The starting design is a nanobody against a GAF domain-containing protein from Saccharopolyspora. All structures and binding effects described here are inferred by computation, not observed.

Target sequence: MAAVVDCSALLRAAAPEAASAGVVVVTGGEPDLRCCTDRRARQLDLVQFLLGSGPCVEAARGCTARANTTEIRTHWPDFALCARTLHVHSFLCAPLLLDDEVVATLDLYGDRSYAFDRIDEHRMAGLAGAATAALRRGAAPLAPPRRRRTLR

Starting nanobody: QVQLVETGGGLVQAGGSLRLSCAASGNVNIGATMGWYRQAPGKQRELVAAIRNKYRIYYADSVQGRFTISRDNAKNAVYLQMNSLTPEDTAVYFCNARESDSGFFLPGEKYWGQGTQVTVSS

Modelled complex:
């Protein structure tokens, strides 16, 4: 039973507002695209880390990022070019925490502006908690890398 | 100072192939991510492909399956093999690289080549 399969099913059930969604584990030396509901989510998560730019990268730094197309163009212009060609118009990316450390990001992508307006802080915390719990059950790699912690 | 030099552009008939090359000159520490962008007249620039290593490669949907990006770290070079070209691929293609010391989560200085014209006739 692969952790990737479990996490993807959880994302589809818990966040129906998202046209595409993913989870990226960020505790290793390279981002691990652990759960993607589809190819679009995989492309969006990957390109942000390749460019070092985007709401998923801000979530990896510990900051929830909620944005529509206009905010994306202002804050992350390189990512905005990619998001437009993938037909994504709203974004909600949040850190997943273990022992107060960011271990992953939860990344939600919407087909329309304001797709996530009804996901308030309470619901977001519930989604983040459920995603974190699912990753714990399915994967040992959520812990920081053994030969080092935090180095970066 | 990093200088990126593109070669391999030109005129080709639809269905044809071209191979673009880009090499960094000088003694530089670049290449966390290298890639190719393109811009057609009157259009916004778009990312065509980007590569960090053989396991971290991005392609735009419009080129997936037709284009292949690769890199040679010993030569500080990136390549774009373009097959099954169509007139919609006509554009100036720009090589791009980011400094390695920026990591995935930090802003890095970006370097651009001067561009090479690719023209695909019908």
């Amino acid at each position: 039973m692969a952790a990737v399969v479990d996490c993807s099913a959880l994302l589809r059930a818990a966040a129906p507002e998202a046209a595409s969604a993913g989870v990226v584990v960020v505790t290793g030396g390279e981002p691990d695209l652990r759960c993607c509901t589809d190819r679009r989510a995989r492309q969006l998560d990957l390109v942000q880390f390749l460019l070092g730019s985007g709401p998923c990268v801000e979530a990896a730094r510990g900051c929830t990022a909620r944005a529509n197309t206009t905010e994306i163009r202002t804050h992350w212009p390189d990512f905005a070019l990619c998001a437009r060609t993938l037909h994504v118009h709203s974004f909600l990316c949040a850190p997943l925490l273990l022992d107060d450390e960011v271990v992953a990001t939860l990344d939600l992508y919407g087909d329309r502006s304001y797709a996530f307006d009804r996901i308030d802080e309470h619901r977001m915390a519930g989604l983040a908690g459920a995603a974190t719990a699912a990753l714990r059950r399915g994967a040992a790699p959520l812990a920081p890398p053994r030969r080092r912690r935090t180095l970066r | 100072q990093v200088q990126l030099v593109e070669t391999g552009g030109g005129l080709v008939q639809a269905g044809g192939s071209l191979r673009l090359s880009c090499a960094a000159s000088g003694n530089v520490n670049i290449g966390a991510t290298m890639g190719w962008y393109r811009q057609a007249p009157g259009k916004q620039r778009e990312l065509v492909a980007a590569i960090r290593n053989k396991y971290r490669i991005y392609y735009a949907d419009s080129v997936q399956g037709r284009f292949t990006i690769s890199r040679d770290n010993a030569k500080n070079a990136v390549y774009l093999q373009m097959n099954s070209l169509t007139p919609e691929d006509t554009a100036v293609y720009f090589c791009n690289a980011r400094e390695s010391d920026s990591g995935f989560f930090l802003p890095g200085e970006k370097y651009w080549g001067q561009g090479t014209q690719v023209t695909v006739s019908s």

Numbering runs sequentially along each chain, without an antibody scheme. The nanobody sits across helices and neighboring loops. In CDR2, Y58 rests on the target's Q43 and V47, while R52 pairs with target E30. In CDR3, F105 lies against target V26, F49 and A60, R98 meets target L51, and K110 pairs with target D78. CDR1's T33 touches target L50, and framework residues reach target R39, C82 and R84.

The first variant, Y58L with R98Y and L106E, is inferior to the start by the score. Leucine keeps the old ring's contacts and adds target L46. Y98 trades a hydrogen bond to target L51's backbone for one to D78, E106 stays marginal, and R52 loses its salt bridge. No single cause stands out.

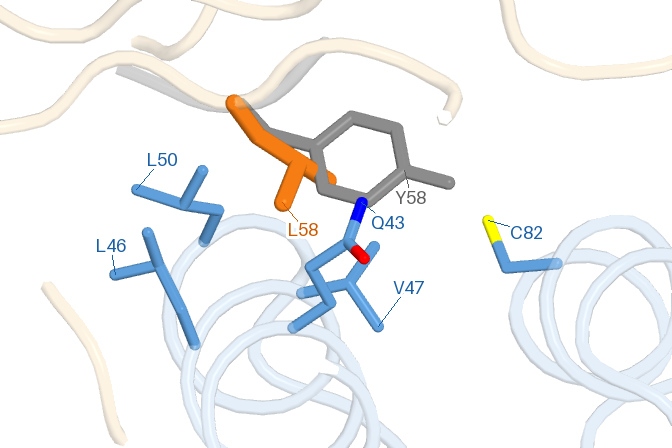
Y58L near target Q43, L46 and V47, with the old side chain gray, the new one orange and target residues blue. In every panel, a dashed line is a polar contact in that particular model; the text goes by what most predictions agree on, which may be fewer bonds.

A50M and R56N, both in CDR2, are predicted to be neutral, so the start remains the running best. Methionine packs against target L50, which alanine only grazed, and N56 exchanges a hydrogen bond to target P31's backbone for contact with L46. Hydrogen bonds from the binder's T33 and Q44 disappear, perhaps offsetting the added packing.

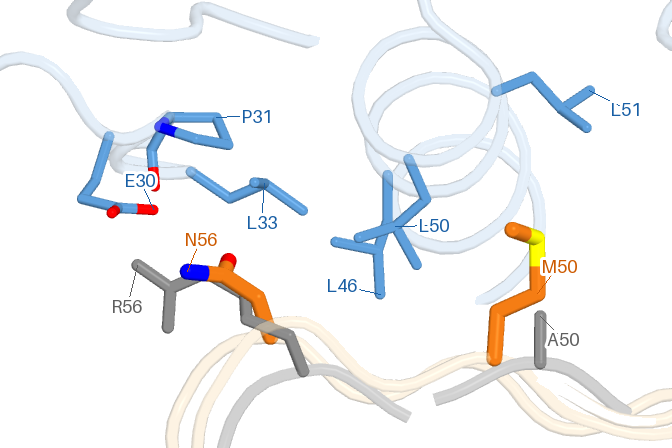
R56N and A50M near target P31, L46 and L50.

With Y58R and F105S, predicted binding is far weaker. No reliable pose emerges, so the new contacts are unknown. Both mutations replace aromatic rings on largely nonpolar target surfaces with polar groups, a plausible cost.

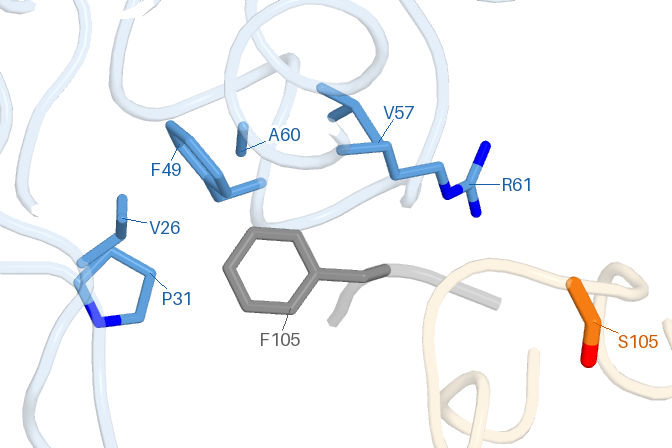
F105S overlaid on the earlier pose, near target V26, F49 and A60.

R56K with L106Q is superior by the score and becomes the running best. Lysine keeps the hydrogen bond to target P31's backbone and lays its aliphatic stem against L46. Q106, like the leucine before it, hardly reaches the target. Position 56 shows the clearer change, but the pair cannot be separated.

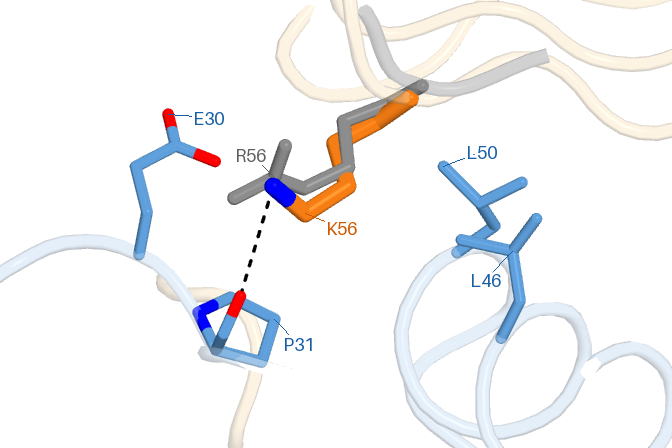
R56K near target E30, P31, L46 and L50.

Y59K, R98K and F105M are predicted to be strongly deleterious. K59 retains the backbone hydrogen bond to target Q43, and M105 keeps the ring's partners. K98, however, lets go of target L51, and T33 loses its bond to target L50. Those losses may matter, as may methionine's less rigid fit.

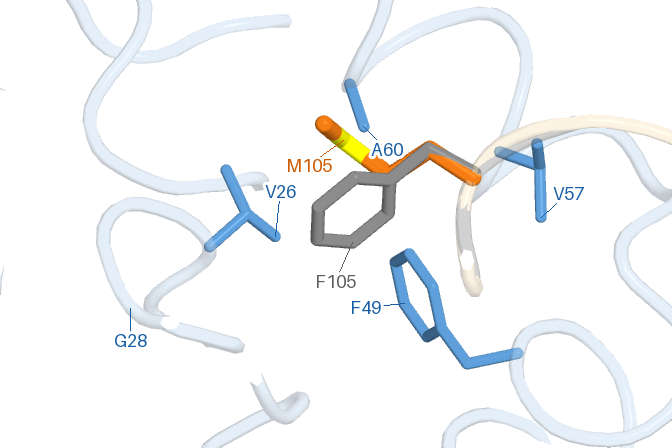
F105M near target V26, F49 and A60.

Predicted binding is weaker with K56R, Y59Q and F104L. Positions 56 and 59 keep their contacts, while L104 only brushes target G29, where phenylalanine covered G29, E30 and P31. That is the visible loss, though it need not be the cause.

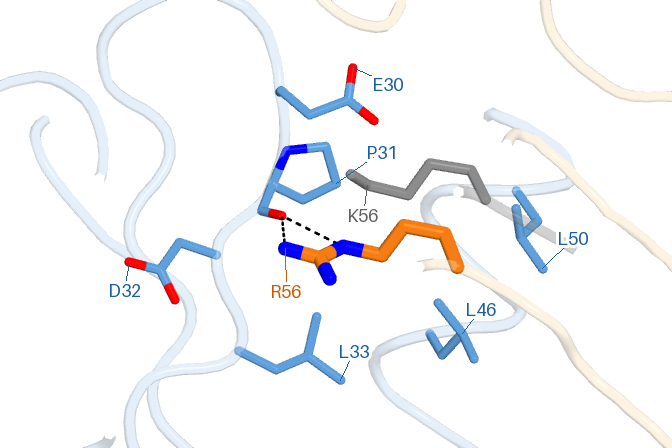
K56R near target E30, P31, L46 and L50.

Y55R, K56M and P107V are predicted to be beneficial, and all three are carried forward. R55 forms a salt bridge with target E30, where tyrosine had no steady partner. M56 gives up lysine's hydrogen bond but nestles among target E30, P31, L46 and L50, and V107 settles against target G52. The binder's Q64 also gains a hydrogen bond to target R39. A likely reading is that a positive charge now meets the acid while a nonpolar chain covers the leucines.

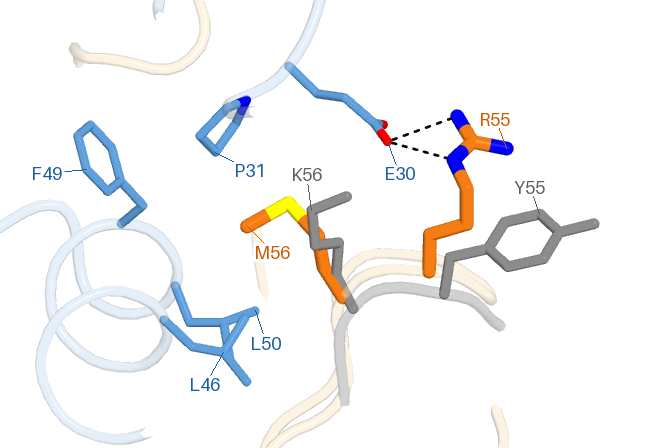
K56M and Y55R near target E30, P31, L46 and L50.

I51G, I57T and V107P leave the score essentially level and are not kept. Positions 51 and 57 only skim the target before and after. Proline loosens the contact with target G52, while Y58 picks up target L46.

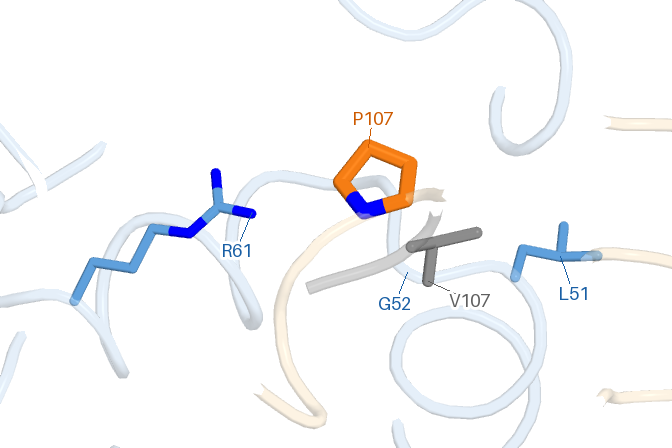
V107P near target L51, G52 and R61.

N53S with E109D is predicted to be neutral, and the running best stands. Serine hydrogen-bonds to target E30 just as asparagine does, and neither acid at 109 has a steady partner.

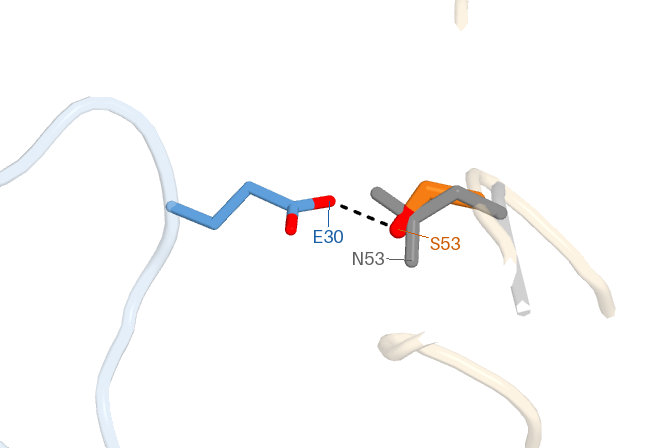
N53S beside target E30.

For N53S, F104T and K110A, predicted binding is about unchanged, and the running best stays. S53 again holds target E30, but T104 leaves the target's G29–P31 loop and A110 cannot pair with target D78. Q64 and R98 also lose hydrogen bonds. Y58's added contact with target L46 hardly explains this tolerance, and the old side chains at 104 and 110 appear dispensable here.

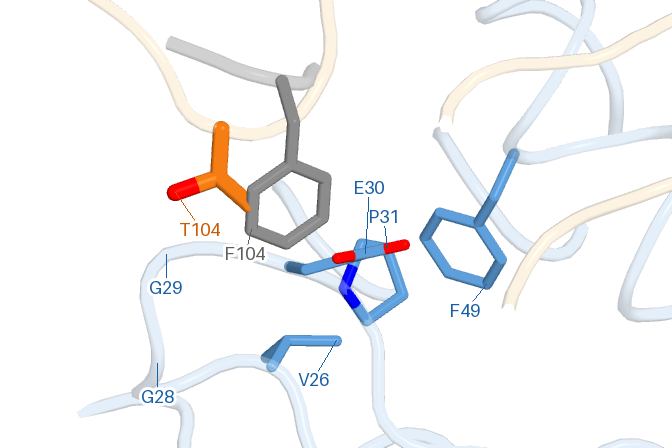
F104T near target V26, G29, E30 and P31.

M56Y, Y58W and R98G are neither superior nor inferior by the score, so none is adopted. Y56 hydrogen-bonds to target P31's backbone and reaches L33, while the broader W58 extends onto target L46, L50 and C82. Glycine surrenders R98's hold on target L51 and its salt bridge to D78, present in the running best. The aromatic gains may balance that loss.

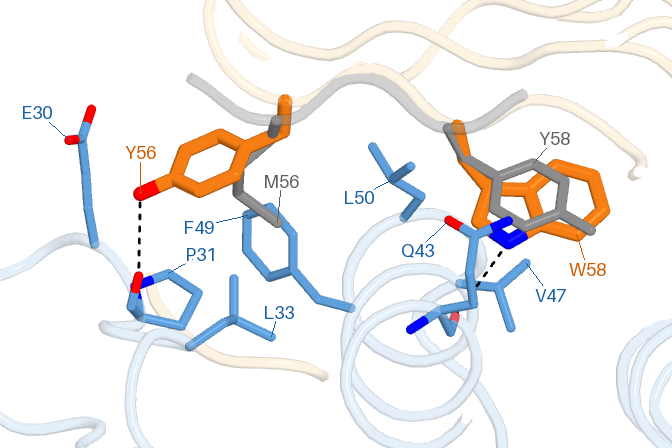
M56Y and Y58W near target P31, L33, Q43, V47 and L50.

Y58I with R98K is far inferior by the score. Isoleucine keeps target Q43 and V47 and adds L46 and L50, and lysine reproduces arginine's contacts, so the mutated sites do not explain the drop. Elsewhere, R55 loses target E30 and V107 loses target G52, which may reflect a subtly shifted fit.

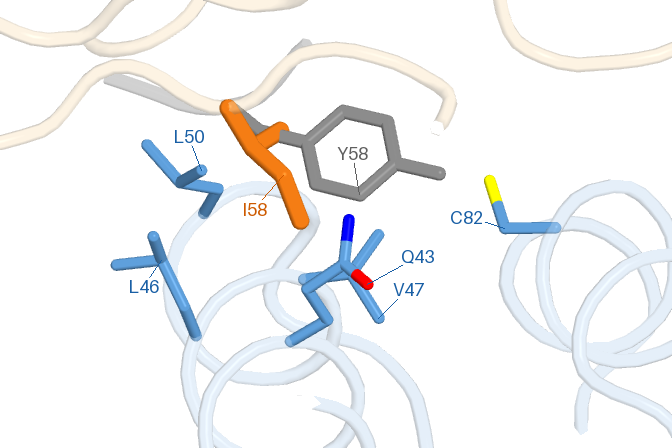
Y58I near target Q43, L46, V47 and L50.

Y59R, V107N and K110H make predicted binding much weaker. The model finds no trustworthy pose. The old residues engaged target Q43, G52 and D78, respectively. Since an earlier variant tolerated K110A, losing that salt bridge is unlikely to be the whole explanation.

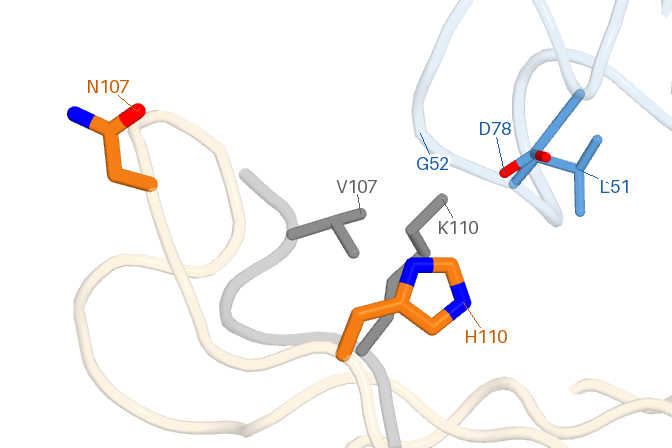
K110H and V107N overlaid on the earlier pose, near target L51, G52 and D78.

N29S, S100L and G103R are predicted to be beneficial, giving a new running best. None of the old residues had steady target contact, and only L100 now approaches, lightly touching target F49 through G52. Y58 gains target L46, and F105 shifts from target V26 and F49 onto R61. The contacts give no clear reason, though CDR3 may be settling differently.

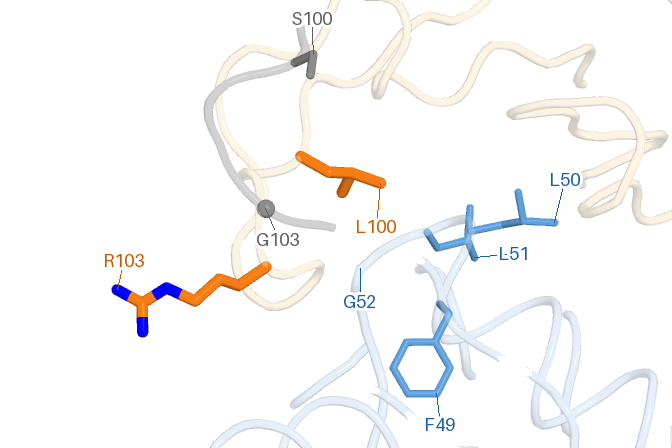
S100L and G103R near target F49, L50, L51 and G52, with the old binder overlaid on the new pose.

Y58K with Y59I is predicted to be severely deleterious. No dependable pose is found. Lysine would bring a charge to where Y58 covers target L46 and V47, echoing the Y58R variant, although Y59I may contribute too.

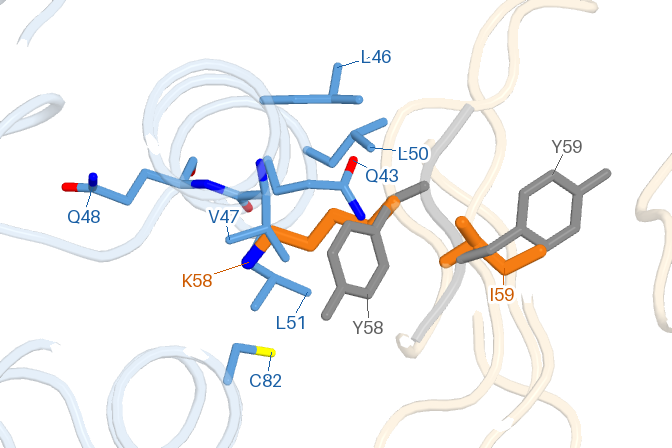
Y58K and Y59I overlaid on the earlier pose, near target Q43, L46 and V47.

The best design overall carries N29S, Y55R, R56M, S100L, G103R, L106Q and P107V. It is far superior to the start by the score, with a confidently predicted interface.

Final nanobody: QVQLVETGGGLVQAGGSLRLSCAASGNVSIGATMGWYRQAPGKQRELVAAIRNKRMIYYADSVQGRFTISRDNAKNAVYLQMNSLTPEDTAVYFCNARELDSRFFQVGEKYWGQGTQVTVSS

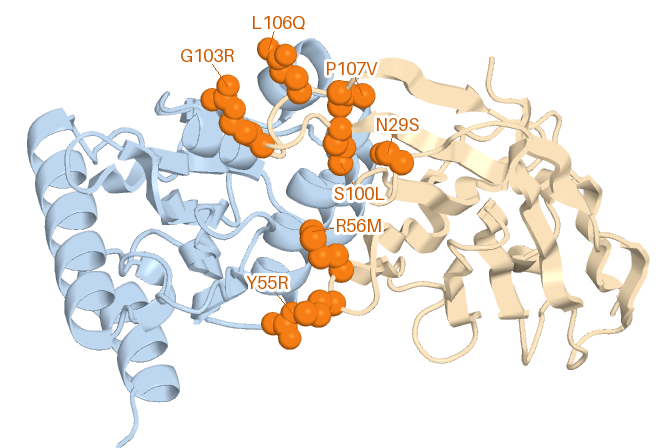
The final complex, with the target pale blue, the binder pale orange and side chains that differ from the start as orange spheres.

The predictions favor a binder that covers the target's nonpolar L46, V47, L50 and L51 and meets the surrounding charges. On the binder, that means methionine at 56 and an aromatic ring at 58, with arginine at 55 and a small hydrogen-bonding side chain at 53 facing target E30. R98 holds target L51 and D78, T33 holds target L50, and framework Q44, D61 and Q64 meet the target's arginines. Positions 104 and 110 appear more forgiving.

The predictions disfavor aliphatic or positively charged replacements at 58, lysine at 98, and replacing Y59 or F105, even when the contacts seem preserved. Because every variant combines mutations, these preferences are inferences from patterns, not isolated effects.